Scientist: The target is a RelE/ParE family type II toxin from Erysipelothrix aquatica: MEIKYINEEEFYKEISKLNKKLFAKVIRTLETVEGDGLEYVDTKHVDGEIYEIRIRHANDAYRVLFKYDEKARDVIVVSHGFAKKTQRTPEKEKQKARRRFE

The starting design is a 73-residue minibinder: MSSIAAVLARIARRMEIYAEILAVFRELRDEGDAGAFRSMEELERSLERLERRFRRLARYEARLIERELRASQ

In silico complex, binder last:
């Protein structure tokens, strides 16, 4: 599966700030998506066209918001990621993703 | 495609990241993290594939440069 990014440089800059174990698991998860697709990756539908990839290490949780490409089923487009503090995806993160996908 | 050097730089950056997180997964394995061992195996395979791709493309670039130098003589 191919991963495209709204802003790849920004995404990698932000995840590099995470603790090293969570960072490693985020990178490994994205490598799994590229090699094997989403079958073995913890994903959820969030709202409308927005999906999330869920990554955890210890008490830390990270979410990566994405959509499927409109034309190619084997392509996803990543908006951004965020550290999760609550059970639900915050409305602000959904709104950010909606704006980036427009 | 317009820049083989740009592609090589992207591959090199990814290889650096994978090597870094391999060390982190070794720590996770030693801590008993479930799946750490499989993660190391898959990353090692991915790193090997990236290394082969990098060498192939770098060798191709070197041949193009050499041919261009000969043509300018």
């Amino acid at each position: 599966m191919e991963i495209k990014y709204i802003n790849e440089e920004e995404f990698y800059k932000e995840i590099s700030k995470l603790n090293k174990k969570l960072f490693a698991k985020v990178i490994r998860t994205l490598e799994t998506v590229e090699g094997d697709g989403l079958e073995y990756v913890d994903t959820k539908h969030v709202d409308g066209e927005i999906y999330e990839i869920r990554i955890r290490h210890a008490n830390d949780a990270y979410r990566v918001l994405f959509k499927y490409d409109e034309k190619a089923r084997d392509v996803i487009v990543v908006s951004h990621g965020f550290a999760k503090k609550t059970q639900r995806t915050p409305e602000k993160e959904k709104q950010k993703a909606r704006r980036r996908f427009e | 495609m317009s820049s083989i050097a740009a592609v090589l730089a992207r591959i090199a950056r990814r290889m650096e990241i994978y090597a870094e997180i391999l060390a982190v997964f070794r720590e996770l394995r030693d801590e008993g993290d479930a799946g750490a061992f499989r993660s190391m195996e898959e990353l090692e395979r991915s790193l090997e594939r990236l290394e082969r791709r990098f060498r192939r493309l770098a060798r191709y670039e070197a041949r193009l440069i050499e041919r261009e130098l000969r043509a300018s003589q």

Where does it sit?

Colleague: On a helical face of the target. Binder helix 1 covers target Tyr12, Phe23, Ala24 and Ile27, with salt bridges around them, while helix 2 meets target Arg28 and Glu31. All structures and outcomes here are computed, and no affinity is measured. Each trial edits the best binder so far, the parent.

Scientist: Does Y18W/L28I bring about stronger binding than the parent's?

Colleague: No, predicted binding weakens greatly, and the pose changes. In helix 1, the ring at 18 moves from target Ile27 and Glu31 to Tyr12, and residue 28 moves from target Lys21 to Lys20. Neither edit can be blamed alone.

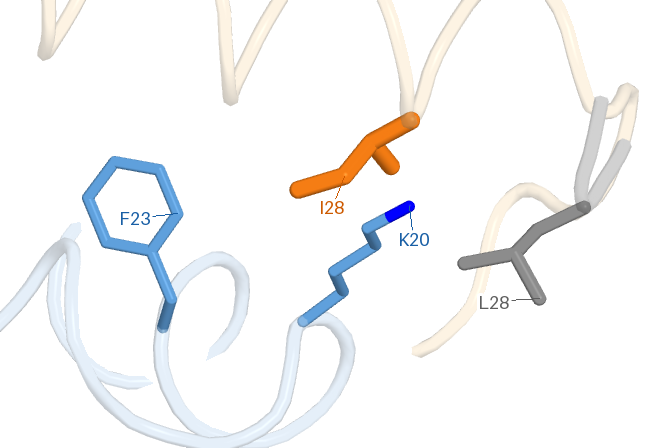
L28I near target Lys20 and Phe23, with the old binder laid onto the new pose (old side chain gray, new orange, target blue). Dashes in these pictures mark polar contacts in a single prediction; a bond that most other predictions lack is treated as absent in the text.

Scientist: What is the expected effect of R14N/R49M?

Colleague: Much weaker binding is expected, with no reliable placement. Binder Arg14 pairs with target Glu34, a salt bridge neutral asparagine cannot make, whereas Arg49 in helix 2 only grazes target Glu31. That points tentatively to position 14.

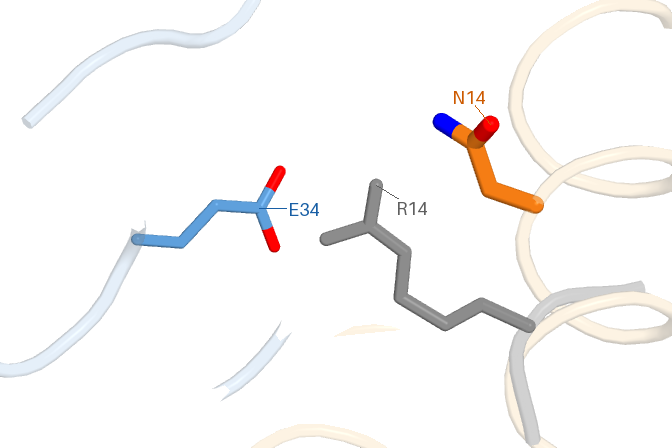
R14N near target Glu34, laid onto the parent's pose.

Scientist: Is binding preserved with D33E?

Colleague: No, it's predicted to fall sharply, and the pose becomes uncertain. Asp33, in the binder's loop, pairs with target Lys25. Glutamate keeps the charge, so that contact hardly explains the loss.

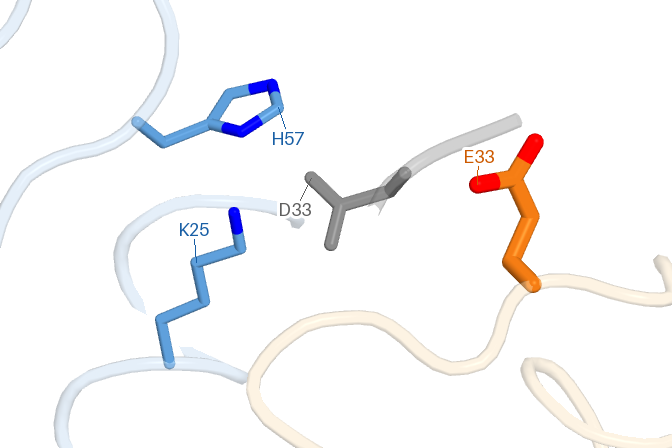
D33E near target Lys25 and His57, laid onto the parent's pose.

Scientist: Does R13L strengthen binding?

Colleague: No, modelled binding is far weaker, without a trustworthy pose. Arg13 in helix 1 has no steady target partner in this parent, so contacts leave this unexplained.

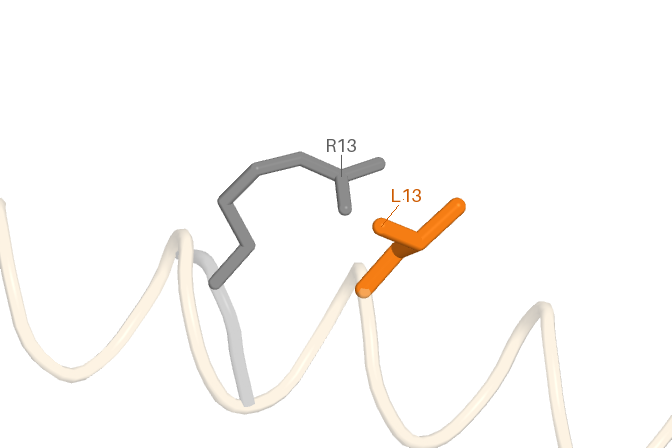
R13L, laid onto the parent's pose.

Scientist: What should we expect from S46K?

Colleague: A large predicted loss, and no settled pose. Ser46 in helix 2 hydrogen-bonds to target Glu31. Lysine could pair with that acid, but may be too long, or repelled by target Arg28.

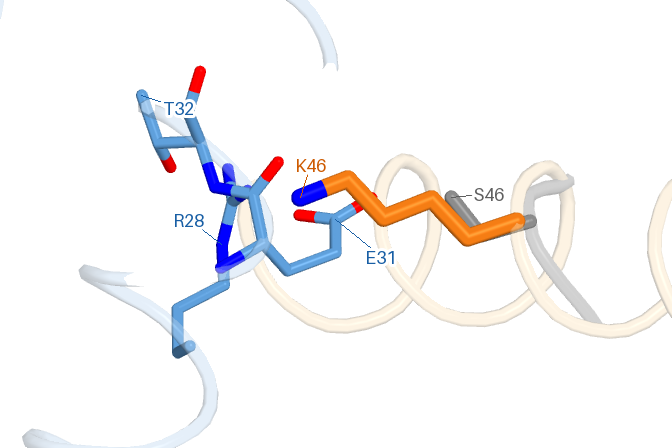
S46K near target Arg28, Glu31 and Thr32, laid onto the parent's pose.

Scientist: Does binding survive E42R?

Colleague: No, it's predicted to drop steeply, leaving the placement doubtful. Glu42 in helix 2 lies against target Arg28, so reversing its charge plausibly creates repulsion.

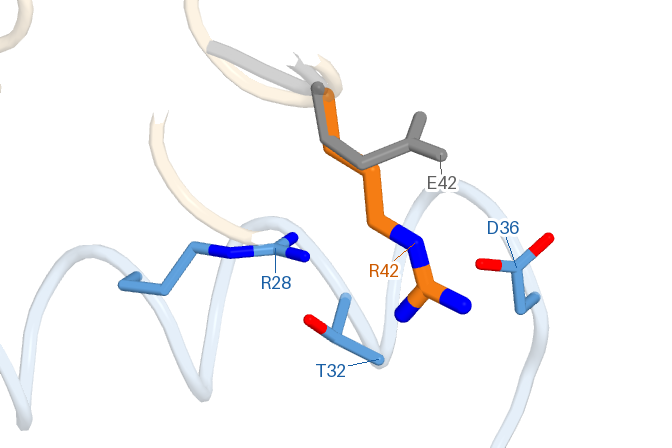
E42R near target Arg28, Thr32 and Asp36, laid onto the parent's pose.

Scientist: Does E31L bind more strongly?

Colleague: No, computed binding is much weaker, again without a dependable pose. Binder Glu31, late in helix 1, pairs with target Lys21, and losing that charge may be the cost. The starting design remains the parent.

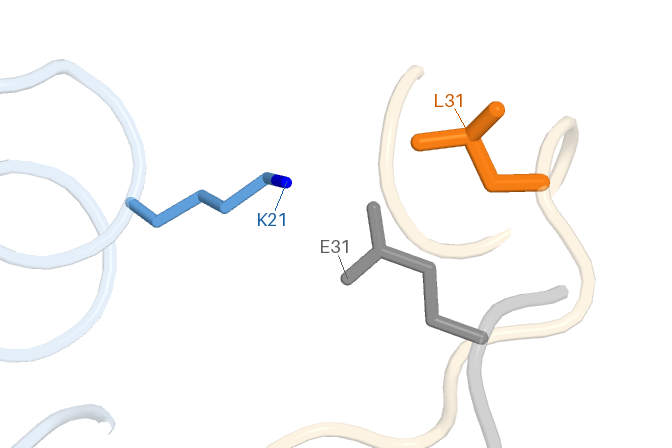
E31L near target Lys21, laid onto the parent's pose.

Scientist: What is I21A expected to do?

Colleague: It's expected to enhance binding, and becomes the parent. Ile21, midway along helix 1, touches target Phe23, Ala24 and Ile27; alanine keeps the latter pair. The smaller side chain may let the helix settle differently. Binder Arg13 gains target Glu9 and Tyr12, and Arg14 takes over target Glu8 from Arg10, while binder Phe25 and Asp33 release target Lys25.

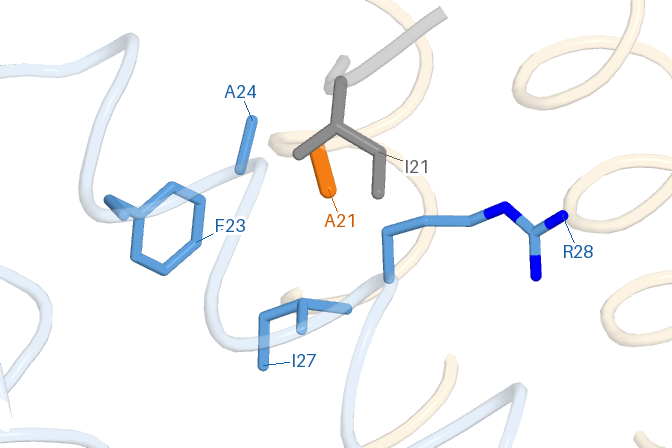
I21A near target Phe23, Ala24, Ile27 and Arg28.

Scientist: Is binding preserved with E27M?

Colleague: Yes, essentially preserved in the prediction, so the parent stays. Glu27 in helix 1 pairs with target Lys20, and methionine finds no steady partner. That salt bridge seems dispensable.

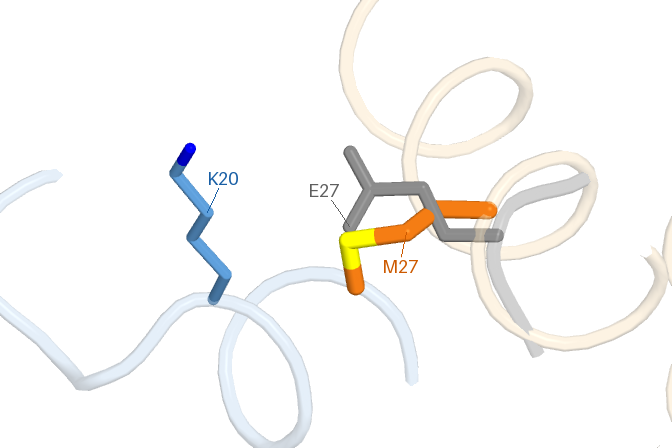
E27M near target Lys20.

Scientist: Does R38K improve on the parent?

Colleague: No; predicted binding matches it. Either residue in helix 2 leaves a positive charge beside target Arg28.

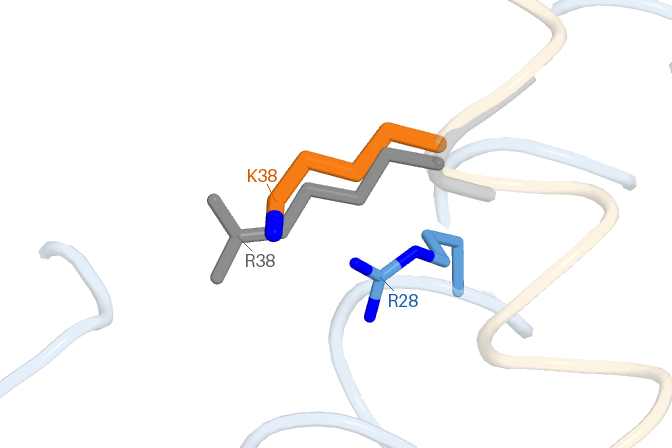
R38K near target Arg28.

Scientist: What is the expected effect of R10N/V24T?

Colleague: Greatly diminished binding is expected. In helix 1, Asn10 hydrogen-bonds to target Glu8, which arginine only brushes. Thr24 keeps valine's contacts with target Lys20, Lys21 and Ala24, but brings a hydroxyl into that packing. Binder Arg13 also loses target Glu9, and Arg14 its hydrogen bond to target Tyr12. Either edit could be responsible.

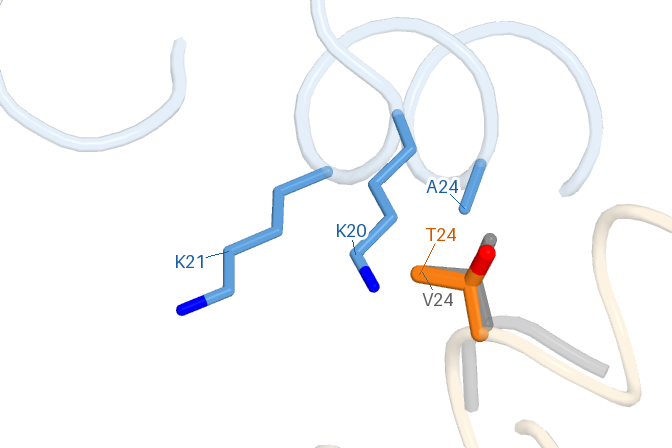
V24T near target Lys20, Lys21 and Ala24.

Scientist: Does binding hold with I17F/R38F?

Colleague: No, it's reduced in the model. Phe17 in helix 1 keeps target Tyr12 and Phe23 but loses Ile27, while Phe38 removes the like charge and only skims target Arg28. Binder Arg10 regains target Glu8, but Arg13 loses target Glu9 and Tyr12. The ring at 17 may fit poorly, though it isn't tested alone.

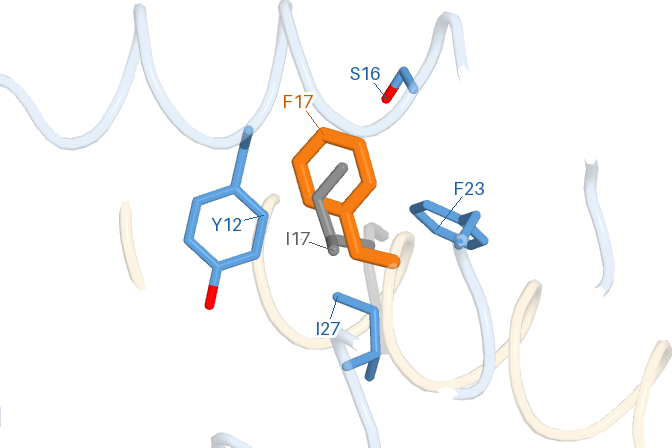
I17F near target Tyr12, Ser16, Phe23 and Ile27.

Scientist: Does E20Q give stronger binding?

Colleague: No; computed binding is level with the parent's. Both side chains rest against target Phe23 from helix 1, so the charge seems unimportant.

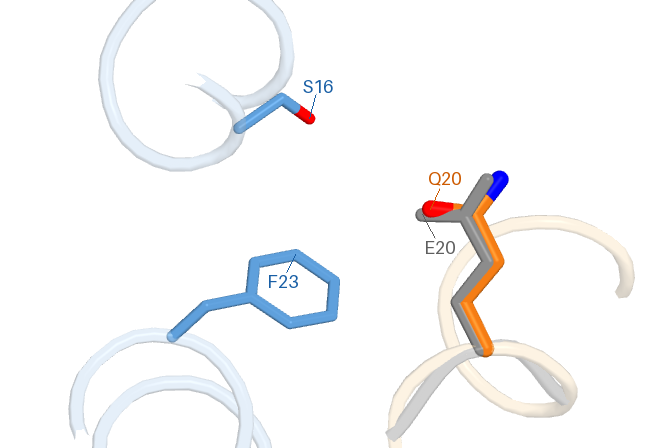
E20Q near target Ser16 and Phe23.

Scientist: What do you expect from R14K/Y18W?

Colleague: Stronger predicted binding, making this the parent. Lys14 keeps the bridge to target Glu34 but gives up Glu8 and Tyr12, and binder Arg10 pairs with that Glu8. Trp18 covers target Tyr12 and Ile27, dropping tyrosine's contact with target Glu31 and hydrogen bond to Glu34. Binder Ser46 loses some packing against target Glu31. The credit belongs to the pair.

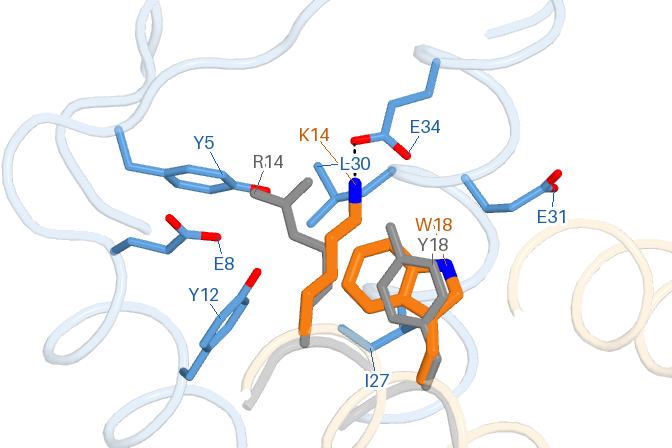
R14K/Y18W near target Tyr5, Glu8, Tyr12, Ile27, Leu30, Glu31 and Glu34.

Scientist: Is binding preserved with V24N?

Colleague: No, it's predicted to be far weaker. Binder Val24 nestles against target Lys20 and Ala24. Asparagine loses Ala24, despite hydrogen-bonding to Lys20's backbone, and binder Glu31 regaining target Lys21 doesn't compensate. Together with the threonine trial, this suggests a nonpolar side chain belongs here.

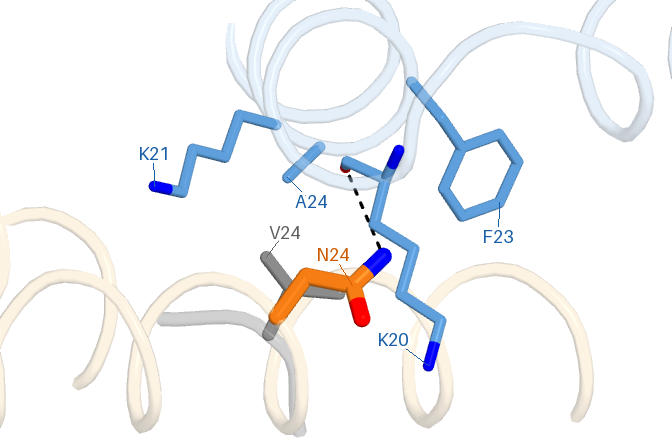
V24N near target Lys20, Lys21, Phe23 and Ala24.

Scientist: Does E20R strengthen binding?

Colleague: No; modelled binding matches the parent's. Arginine keeps the contact with target Phe23 and adds a hydrogen bond to target Ser16, to no evident benefit.

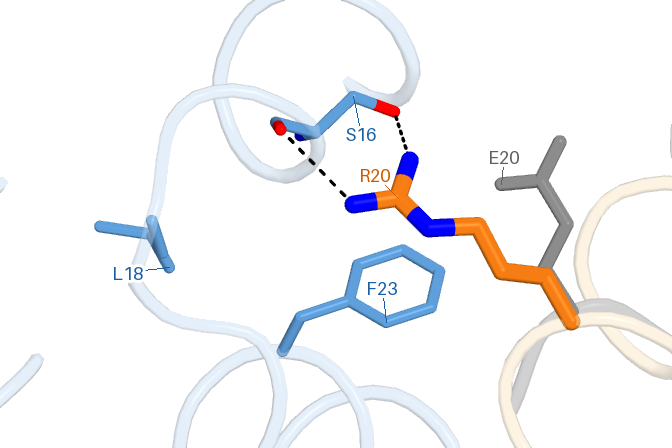
E20R near target Ser16, Leu18 and Phe23.

Scientist: What is expected of D33E on this parent?

Colleague: Essentially no effect on predicted binding. Binder Asp33 now has no steady partner, and glutamate just grazes target His57. The same edit is costly in the starting design, so its effect depends on the background.

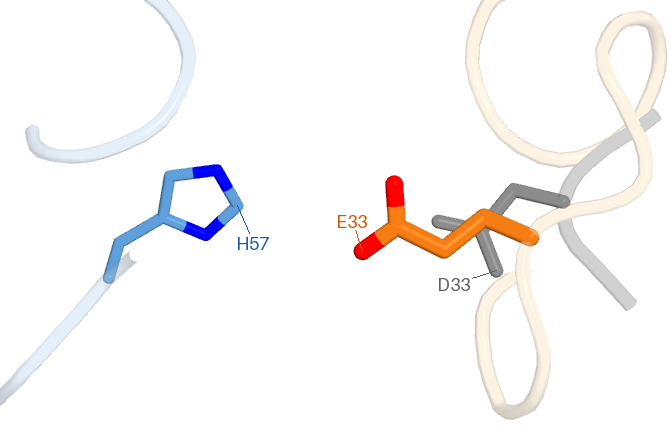
D33E near target His57.

Scientist: Is binding retained with A5E?

Colleague: Yes, it's predicted to be about the same. Neither residue, early in helix 1, steadily contacts the target.

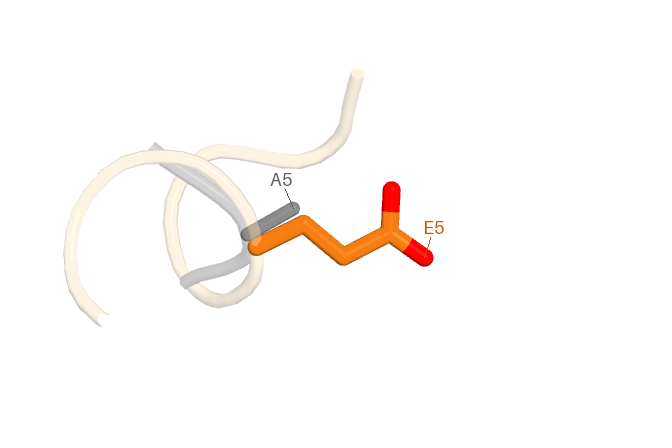
A5E on the binder.

Scientist: Does W18Y/E20R bind more strongly than the parent?

Colleague: No; predicted binding matches, and the parent stays. Binder Tyr18 trades target Tyr12 for Glu31 and a hydrogen bond to Glu34, keeping Ile27. Arg20 again reaches target Ser16, and Ser46 regains its packing against target Glu31. Since E20R alone is neutral, either ring seems acceptable at 18, hinting that Lys14 matters in the earlier gain.

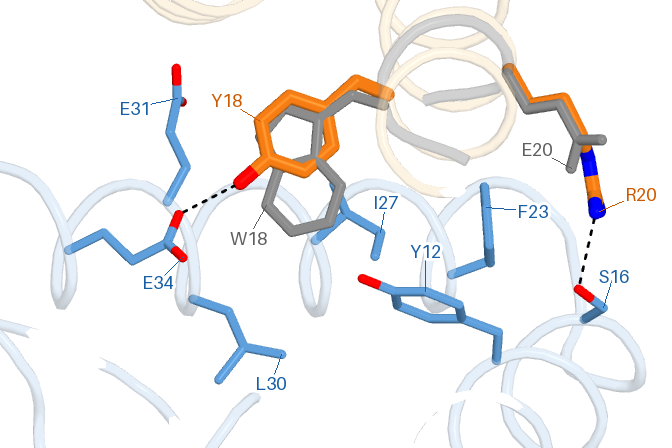
W18Y/E20R near target Tyr12, Ser16, Phe23, Ile27, Leu30, Glu31 and Glu34.

Scientist: Which design is best overall?

Colleague: The one carrying R14K/Y18W/I21A, with a confidently modelled interface and far better predicted binding than the start: MSSIAAVLARIARKMEIWAEALAVFRELRDEGDAGAFRSMEELERSLERLERRFRRLARYEARLIERELRASQ

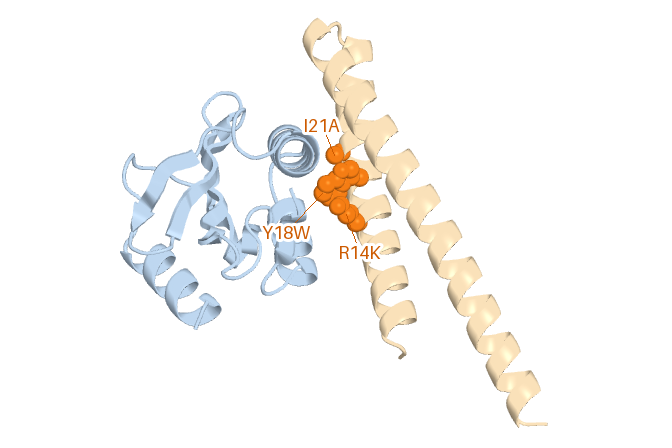
The final complex, target pale blue and binder pale orange, with side chains that differ from the start as orange spheres.

Scientist: So what does this target want from a binder?

Colleague: The predictions favor a nonpolar stripe along helix 1: Ile17 and tryptophan or tyrosine at 18 over the target's Tyr12 and Ile27 patch, small Ala21 against target Ala24 and Ile27, and Val24 against target Lys20 and Ala24. Positive side chains at binder 10, 13 and 14 meet target Glu8, Glu9 and Glu34. Binder Phe25, Ser39 and Glu42 surround target Arg28, while Ser46 hydrogen-bonds to target Glu31.

Binder positions 5, 20 and 27 tolerate the changes tried, and 38 accepts lysine. The predictions argue against a polar residue at 24, isoleucine's bulk at 21 and, less certainly, phenylalanine at 17. Judging from the starting design, they also disfavor leucine at 13 or 31, and long positive side chains at 42 or 46, near target Arg28.